# Mutating a minibinder against a Streptomyces 4Fe-4S Wbl-type protein

The target is a 4Fe-4S Wbl-type domain-containing protein from Streptomyces.

Target sequence: MSRRAPYPRLTGTEPCRADPELFFSTKEDDRKEAQLLCGPCPAREQCLAWALDNPSKTHYGVWAGTTRNDRNRLRREFRAAAKESA

Starting binder: HRKLLIEELKIKANKVIMHLAISEKEADKIEKGLKKILKKDEKRMKEFLKMSDKNFMKALMKRAQ

The predicted pose of the binder on its target:
């Protein structure tokens, strides 16, 4: 049975903590800005892994530079890869 | 209508998880509390939506106990 990704180690200074409305906006320019802001985040990879493992907690919004559609696609890809390597 | 209220509550819960939760335990409590408030009537759901993000998180975590 696969282990769930651990909760990301956050400092509290992340842009998503400062401006959550940007990360939950439906405006395309805002979504693009939120995606760019996640790029340099040192916790980005941990955040992505946790978000992929926790869809009900991260269904809405931009997480780790990914949209909901990005995360749904990635989950399908990772489930397929994990099944082959099991 | 009720379906829209449920969606708005789910969005608000994801938002407080993103910018207010400091641990996985808190994120889990928020999700658990959300499931309980989604069973309430529309008047109660509107009351939860009117709360600040901080008060909303506190209300959800209280109901997760």
């Amino acid at each position: 049975m696969s282990r769930r990704a651990p909760y990301p180690r956050l400092t509290g200074t992340e842009p998503c903590r400062a401006d959550p409305e940007l990360f939950f906006s439906t405006k395309e320019d805002d979504r693009k800005e939120a995606q760019l802001l996640c790029g340099p985040c040192p916790a980005r990879e941990q955040c992505l892994a946790w978000a992929l493992d926790n869809p009900s907690k991260t269904h809405y919004g931009v997480w780790a530079g990914t949209t909901r559609n990005d995360r749904n696609r990635l989950r399908r890809e990772f489930r397929a890869a994990a099944k082959e390597s099991a | 209508h009720r379906k829209l209220l449920i969606e708005e509550l789910k969005i608000k819960a994801n938002k407080v998880i993103m910018h207010l939760a400091i641990s996985e335990k808190e994120a889990d409590k928020i999700e658990k509390g959300l499931k309980k408030i989604l069973k309430k009537d529309e008047k109660r759901m509107k009351e939860f939506l009117k709360m600040s993000d901080k008060n909303f998180m506190k209300a959800l975590m209280k109901r997760a106990q």

All structures and outcomes here are predictions from a model, and real binding may differ.

## Glutamate 31 to arginine

Glu31, in the binder's second helix, hydrogen-bonds to target Ser56 and lies against target Lys57, forming a salt bridge. With arginine here, the mutant ranks far lower than the starting design. The model cannot place it reliably, probably because a positive charge now faces the lysine.

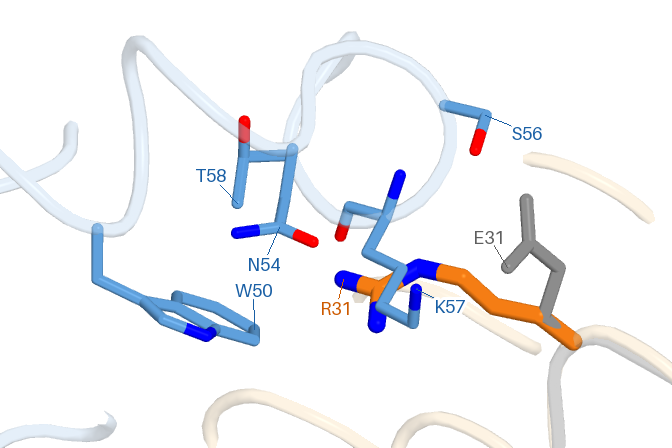
Glutamate 31 (gray) to arginine (orange), overlaid on the earlier pose, with target residues including Ser56 and Lys57 in blue. Throughout, dashed lines are the polar contacts of just the one model drawn; the description keeps to bonds found in a majority of the models.

## Asparagine 14 to arginine, alanine 21 to leucine

Asn14, in the binder's first helix, rests against target Phe24, Thr58 and Tyr60 and hydrogen-bonds to the target backbone at Ser56, Lys57, His59 and Tyr60. The binder's loop residue Ala21 makes backbone hydrogen bonds to target Tyr7 and Arg17. Together, the mutations rank far lower. The binding mode becomes uncertain, and either larger side chain could be responsible.

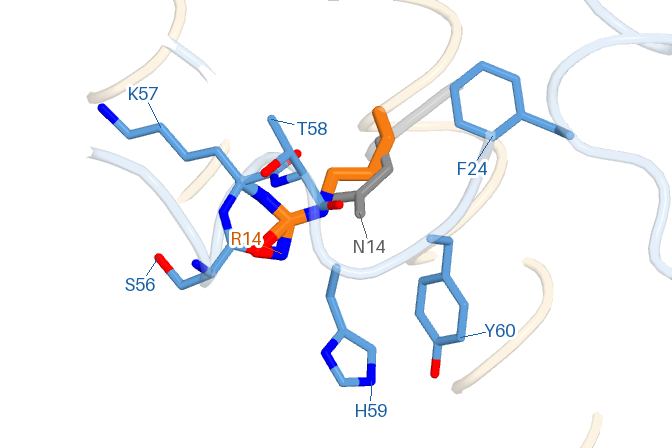
Asparagine 14 to arginine, with target Phe24 and Ser56 through Tyr60.

## Glutamate 7 to leucine

Glu7, early in the binder's first helix, leans on target Tyr60. The leucine mutant ranks far lower and has no dependable pose. Leucine usually suits an aromatic neighbor, so the lost contact alone is a poor explanation.

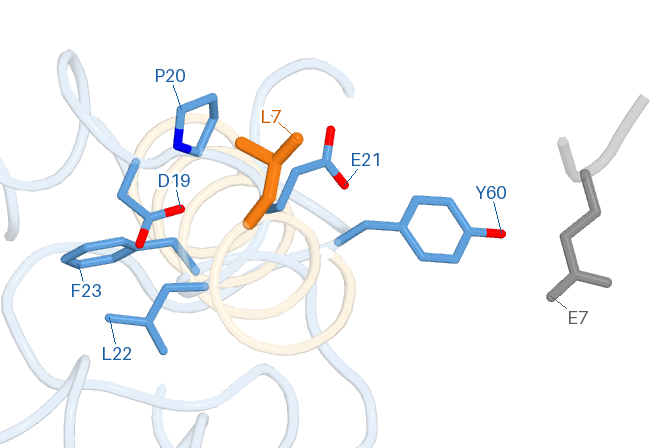
Glutamate 7 to leucine, overlaid on the earlier pose, with target Asp19 through Phe23 and Tyr60.

## Lysine 15 to tryptophan, alanine 21 to glutamine

The binder's Lys15 lies along target Pro20, Glu21 and Phe24, forming a salt bridge with Glu21, while Ala21 bonds through its backbone to target Tyr7 and Arg17. This pair ranks far lower. No clear arrangement emerges. Tryptophan cannot supply the salt bridge and glutamine may crowd the loop, but their effects cannot be separated.

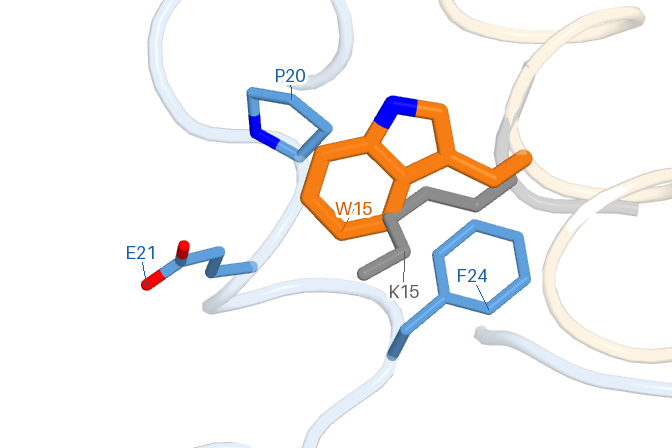
Lysine 15 to tryptophan, with target Pro20, Glu21 and Phe24.

## Alanine 21 to isoleucine, alanine 27 to glycine

The binder's Ala21 holds target Tyr7 and Arg17 through its backbone, and Ala27, in the second helix, nestles against target Trp50 and Lys57. The mutant ranks far lower, with its placement unresolved. Glycine removes a methyl group and tends to loosen helices. Enlarging Ala21 is also suspect, though it is never tested alone.

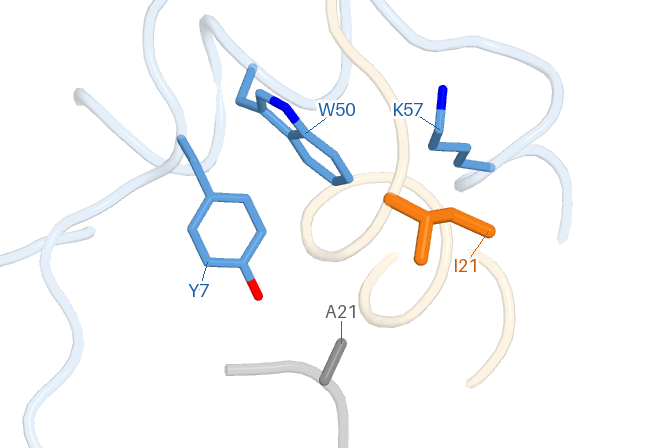
Alanine 21 to isoleucine, overlaid on the earlier pose, with target Tyr7, Trp50 and Lys57.

## Asparagine 14 to leucine

This mutation replaces only the binder's Asn14, which bonds to the target backbone between Ser56 and Tyr60. It ranks lower, and the model is unsure where the binder sits. Leucine is similar in size but cannot hydrogen-bond through its side chain, suggesting that the amide matters.

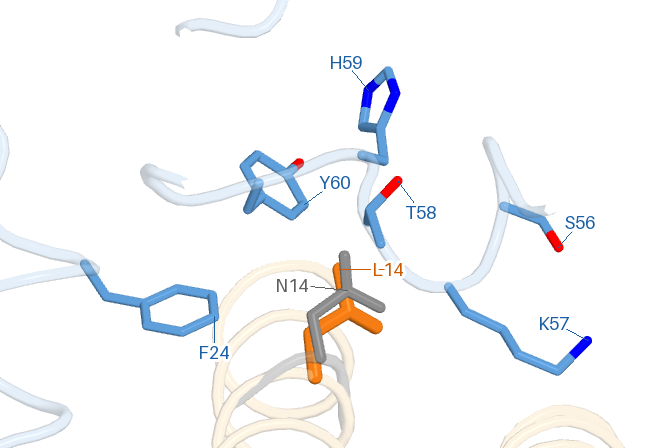
Asparagine 14 to leucine, with target Phe24 and Ser56 through Tyr60.

## Glutamate 7 to aspartate

Here the binder's Glu7, which rests on target Tyr60, is shortened by one carbon. The mutant ranks about level with the starting design, which remains the running best. Aspartate only grazes Tyr60. Given the leucine result, charge or polarity probably matters more here than close packing.

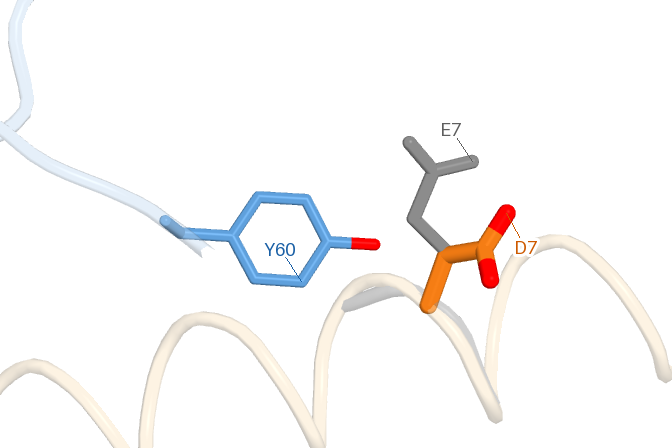
Glutamate 7 to aspartate, with target Tyr60.

## Glutamate 24 to tyrosine

Glu24, in the binder's second helix, touches target Tyr7 and hydrogen-bonds to target Trp50. Tyrosine ranks far lower. The model finds no convincing fit, perhaps because a rigid ring is too bulky beside these aromatic residues.

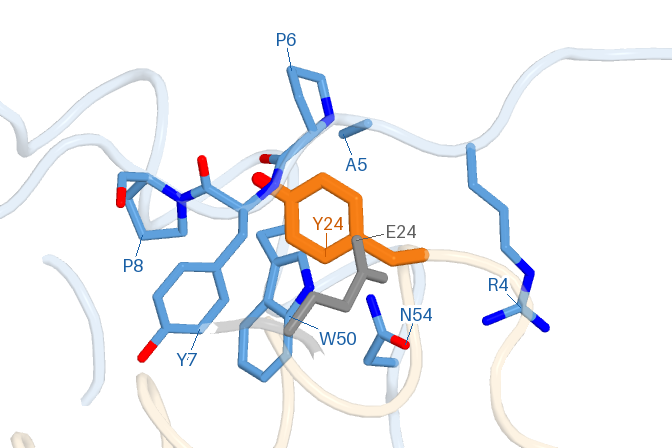
Glutamate 24 to tyrosine, overlaid on the earlier pose, with target residues including Tyr7, Trp50 and Asn54.

## Asparagine 14 to tryptophan

The binder's Asn14, set against target Phe24 and the backbone from Ser56 to Tyr60, now becomes a large aromatic residue. The mutant ranks lower, without a trustworthy pose. Like leucine, tryptophan probably cannot reproduce the hydrogen bonding of a compact amide.

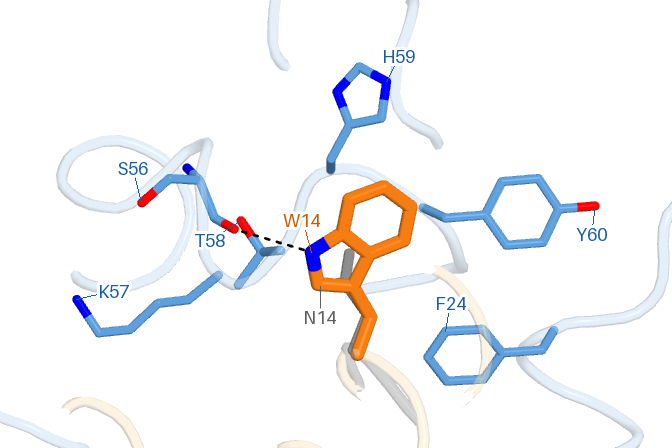
Asparagine 14 to tryptophan, with target Phe24 and Ser56 through Tyr60.

## Methionine 18 to serine

Met18, in the binder's first helix, contacts a hydrophobic patch of target Cys16, Phe23, Phe24 and Trp63. Serine leaves the ranking essentially unchanged and is not carried forward. It still touches Phe24 and Trp63, and the backbones of binder Ser18 and Leu20 now hydrogen-bond to target Arg17. These bonds may offset the lost packing.

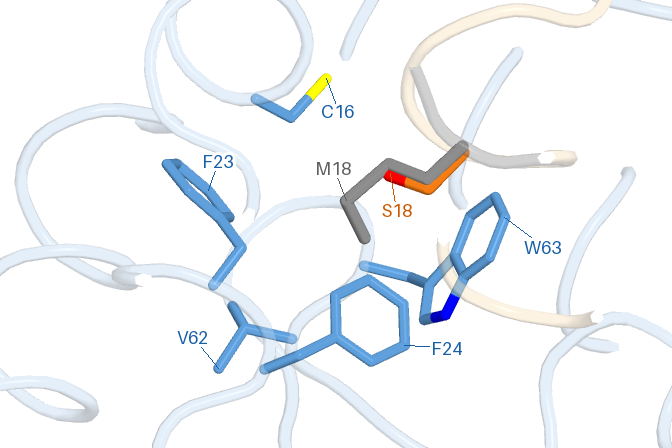
Methionine 18 to serine, with target Cys16, Phe23, Phe24, Val62 and Trp63.

## Isoleucine 22 to glycine, glutamate 31 to aspartate

The binder's loop residue Ile22 only brushes target Tyr7 and Arg17, while Glu31 engages target Ser56 and Lys57. The mutant ranks higher and becomes the running best.

Gly22 remains peripheral. Asp31 keeps the Ser56 hydrogen bond and touches Lys57, but the salt bridge is absent in this model, as is the contact between binder Ala27 and that lysine. The contacts do not explain the gain. Glycine might ease the loop's turn, but neither mutation can be credited alone.

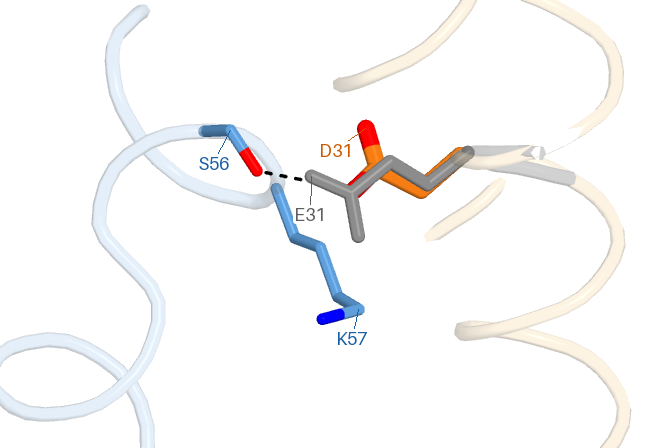
Glutamate 31 to aspartate, with target Ser56 and Lys57.

## Isoleucine 11 to leucine, methionine 18 to tyrosine

The binder's Ile11 sits against target Tyr60. Met18 covers the hydrophobic patch and, in the running best, also bonds through its backbone to target Arg17. The pair ranks far lower, with no settled position on the target. Tyrosine may overfill a site that accepts methionine or serine, although leucine's different branching could also contribute.

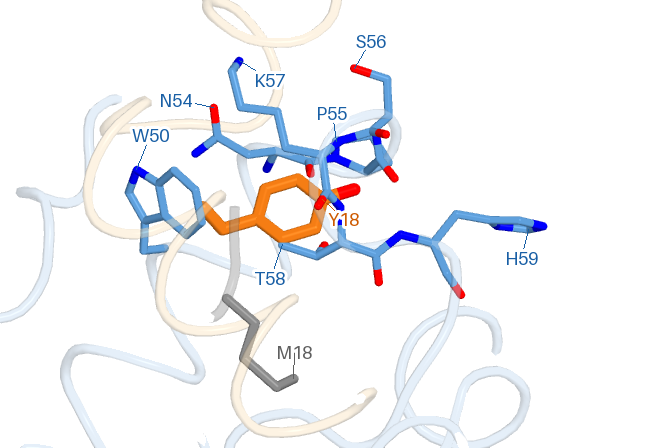
Methionine 18 to tyrosine, overlaid on the earlier pose, with target Trp50 and Asn54 through His59.

## Glutamate 24 to glutamine

The binder's Glu24, which meets target Tyr7 and Trp50, trades its acid for an amide. This mutant ranks higher, taking over as the running best.

Gln24 gives up Tyr7 but lies against Trp50 and hydrogen-bonds to both Trp50 and target Asn54. Binder Ile17 now reaches Trp50, and binder Asn14 and Ala27 pack against target Lys57. An amide can donate as well as accept hydrogen bonds, which probably helps here without adding tyrosine's bulk.

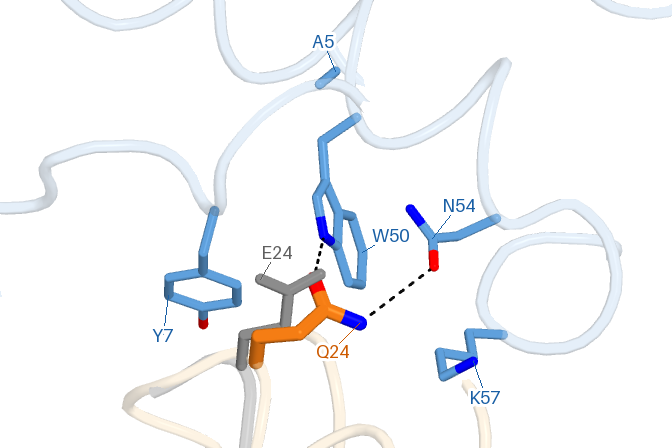
Glutamate 24 to glutamine, with target Ala5, Tyr7, Trp50, Asn54 and Lys57.

## Leucine 20 to tyrosine

Leu20, at the end of the binder's first helix, makes only glancing contact with target Arg17. The tyrosine mutant ranks far lower.

Tyr20 gains a backbone hydrogen bond to Arg17, binder His19 bonds to that residue's backbone, and binder Met18 reaches target Pro20. However, His19 stops packing against Arg17, Met18 loses its bond to it, and binder Ile17 leaves target Trp50. The ring seems to shift its neighbors at a net cost.

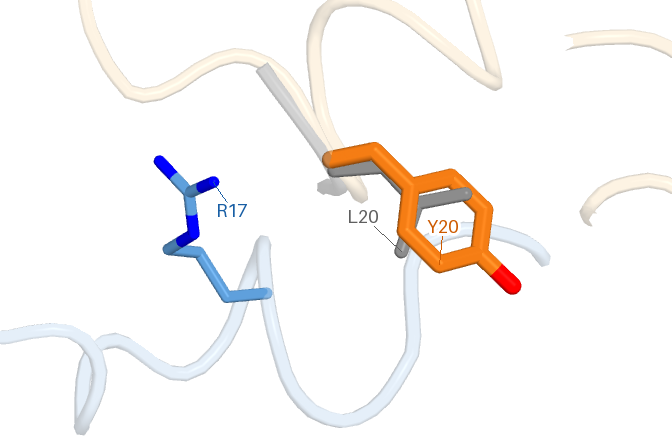
Leucine 20 to tyrosine, with target Arg17.

## Aspartate 28 to glutamine, aspartate 31 to isoleucine

In the running best, binder Asp28 and Asp31 both form salt bridges with target Lys57, and Asp31 also hydrogen-bonds to target Ser56. Replacing both gives a mutant that ranks far lower. Its pose is uncertain, plausibly because the lysine loses its acidic partners, though the share of each mutation is unknown.

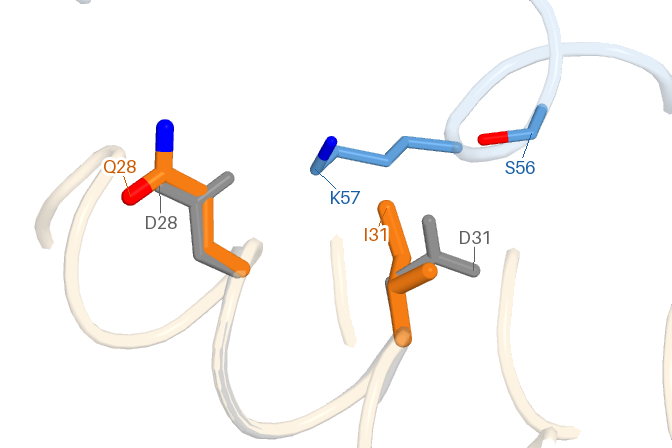
Aspartate 31 to isoleucine and aspartate 28 to glutamine, overlaid on the earlier pose, with target Ser56 and Lys57.

## Arginine 63 to leucine

Arg63, in the binder's fourth helix, has no consistent contact with the target. With leucine, the mutant ranks higher and becomes the running best. Leu63 makes no lasting contact either, so the interface offers no explanation. An effect on the binder's own fold is possible.

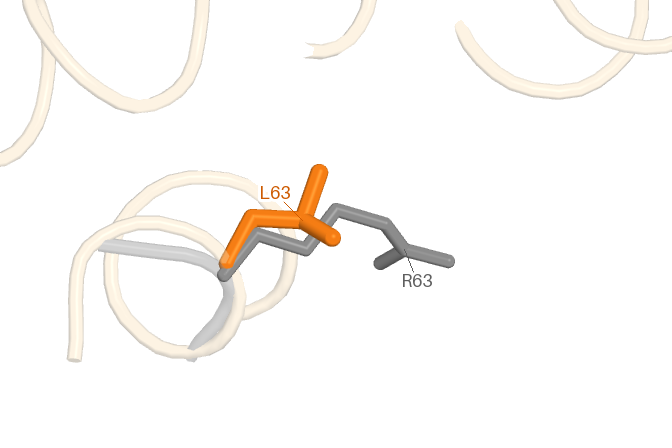
Arginine 63 to leucine, with no target residue near enough to draw.

## Histidine 19 to alanine, leucine 20 to tyrosine

The binder's His19 lies against target Arg17 and Pro20 and bonds to Arg17 through its backbone, while Leu20 skims Arg17. The mutant ranks lower than the running best.

Ala19 keeps the backbone bond and the Pro20 contact but no longer packs against Arg17, which Tyr20 hardly reaches. Binder Ile17 again loses target Trp50, and binder Met18 loses its bond to Arg17. These losses also accompany tyrosine alone, making it the likelier cause.

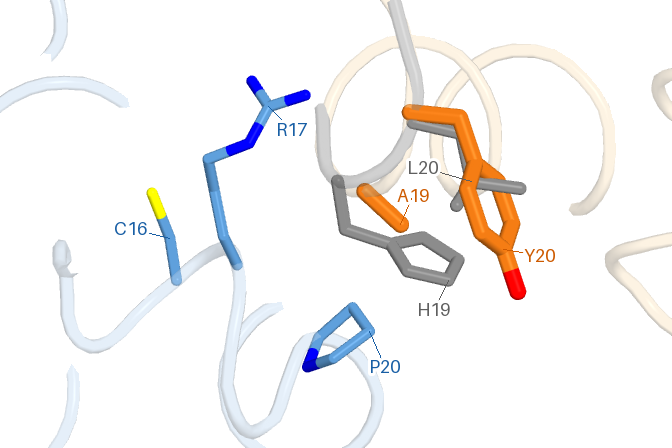
Histidine 19 to alanine and leucine 20 to tyrosine, with target Cys16, Arg17 and Pro20.

## The overall best design

The best design carries isoleucine 22 to glycine, glutamate 24 to glutamine, glutamate 31 to aspartate and arginine 63 to leucine. It ranks far higher than the start, and its interface is predicted with confidence.

Final binder: HRKLLIEELKIKANKVIMHLAGSQKEADKIDKGLKKILKKDEKRMKEFLKMSDKNFMKALMKLAQ

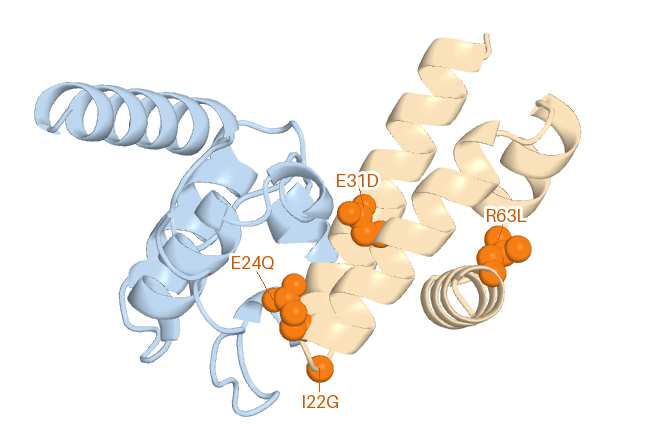
The final complex, with the target pale blue, the binder pale orange and the changed side chains as orange spheres.

## What this target wants from a binder

Along the binder's first helix, the predictions favor asparagine at 14, bonding to the target backbone from Ser56 to Tyr60, over leucine or tryptophan. Binder Glu7, Lys10 and Ile11 meet target Tyr60, and position 7 accepts either acid but not leucine. Binder Lys15 pairs with target Glu21. Position 18 tolerates methionine or serine against target Phe24 and Trp63, while the backbone at binder positions 18, 19 and 21 holds target Arg17.

In the binder's second helix, the predictions favor glutamine at 24 for target Trp50 and Asn54, with Ala27 close by and acids at 28 and 31 around target Lys57. They disfavor arginine at 31 and tyrosine at 20 or 24. Larger residues at 15, 18 and 21 also fare poorly, though each is tested only alongside another mutation.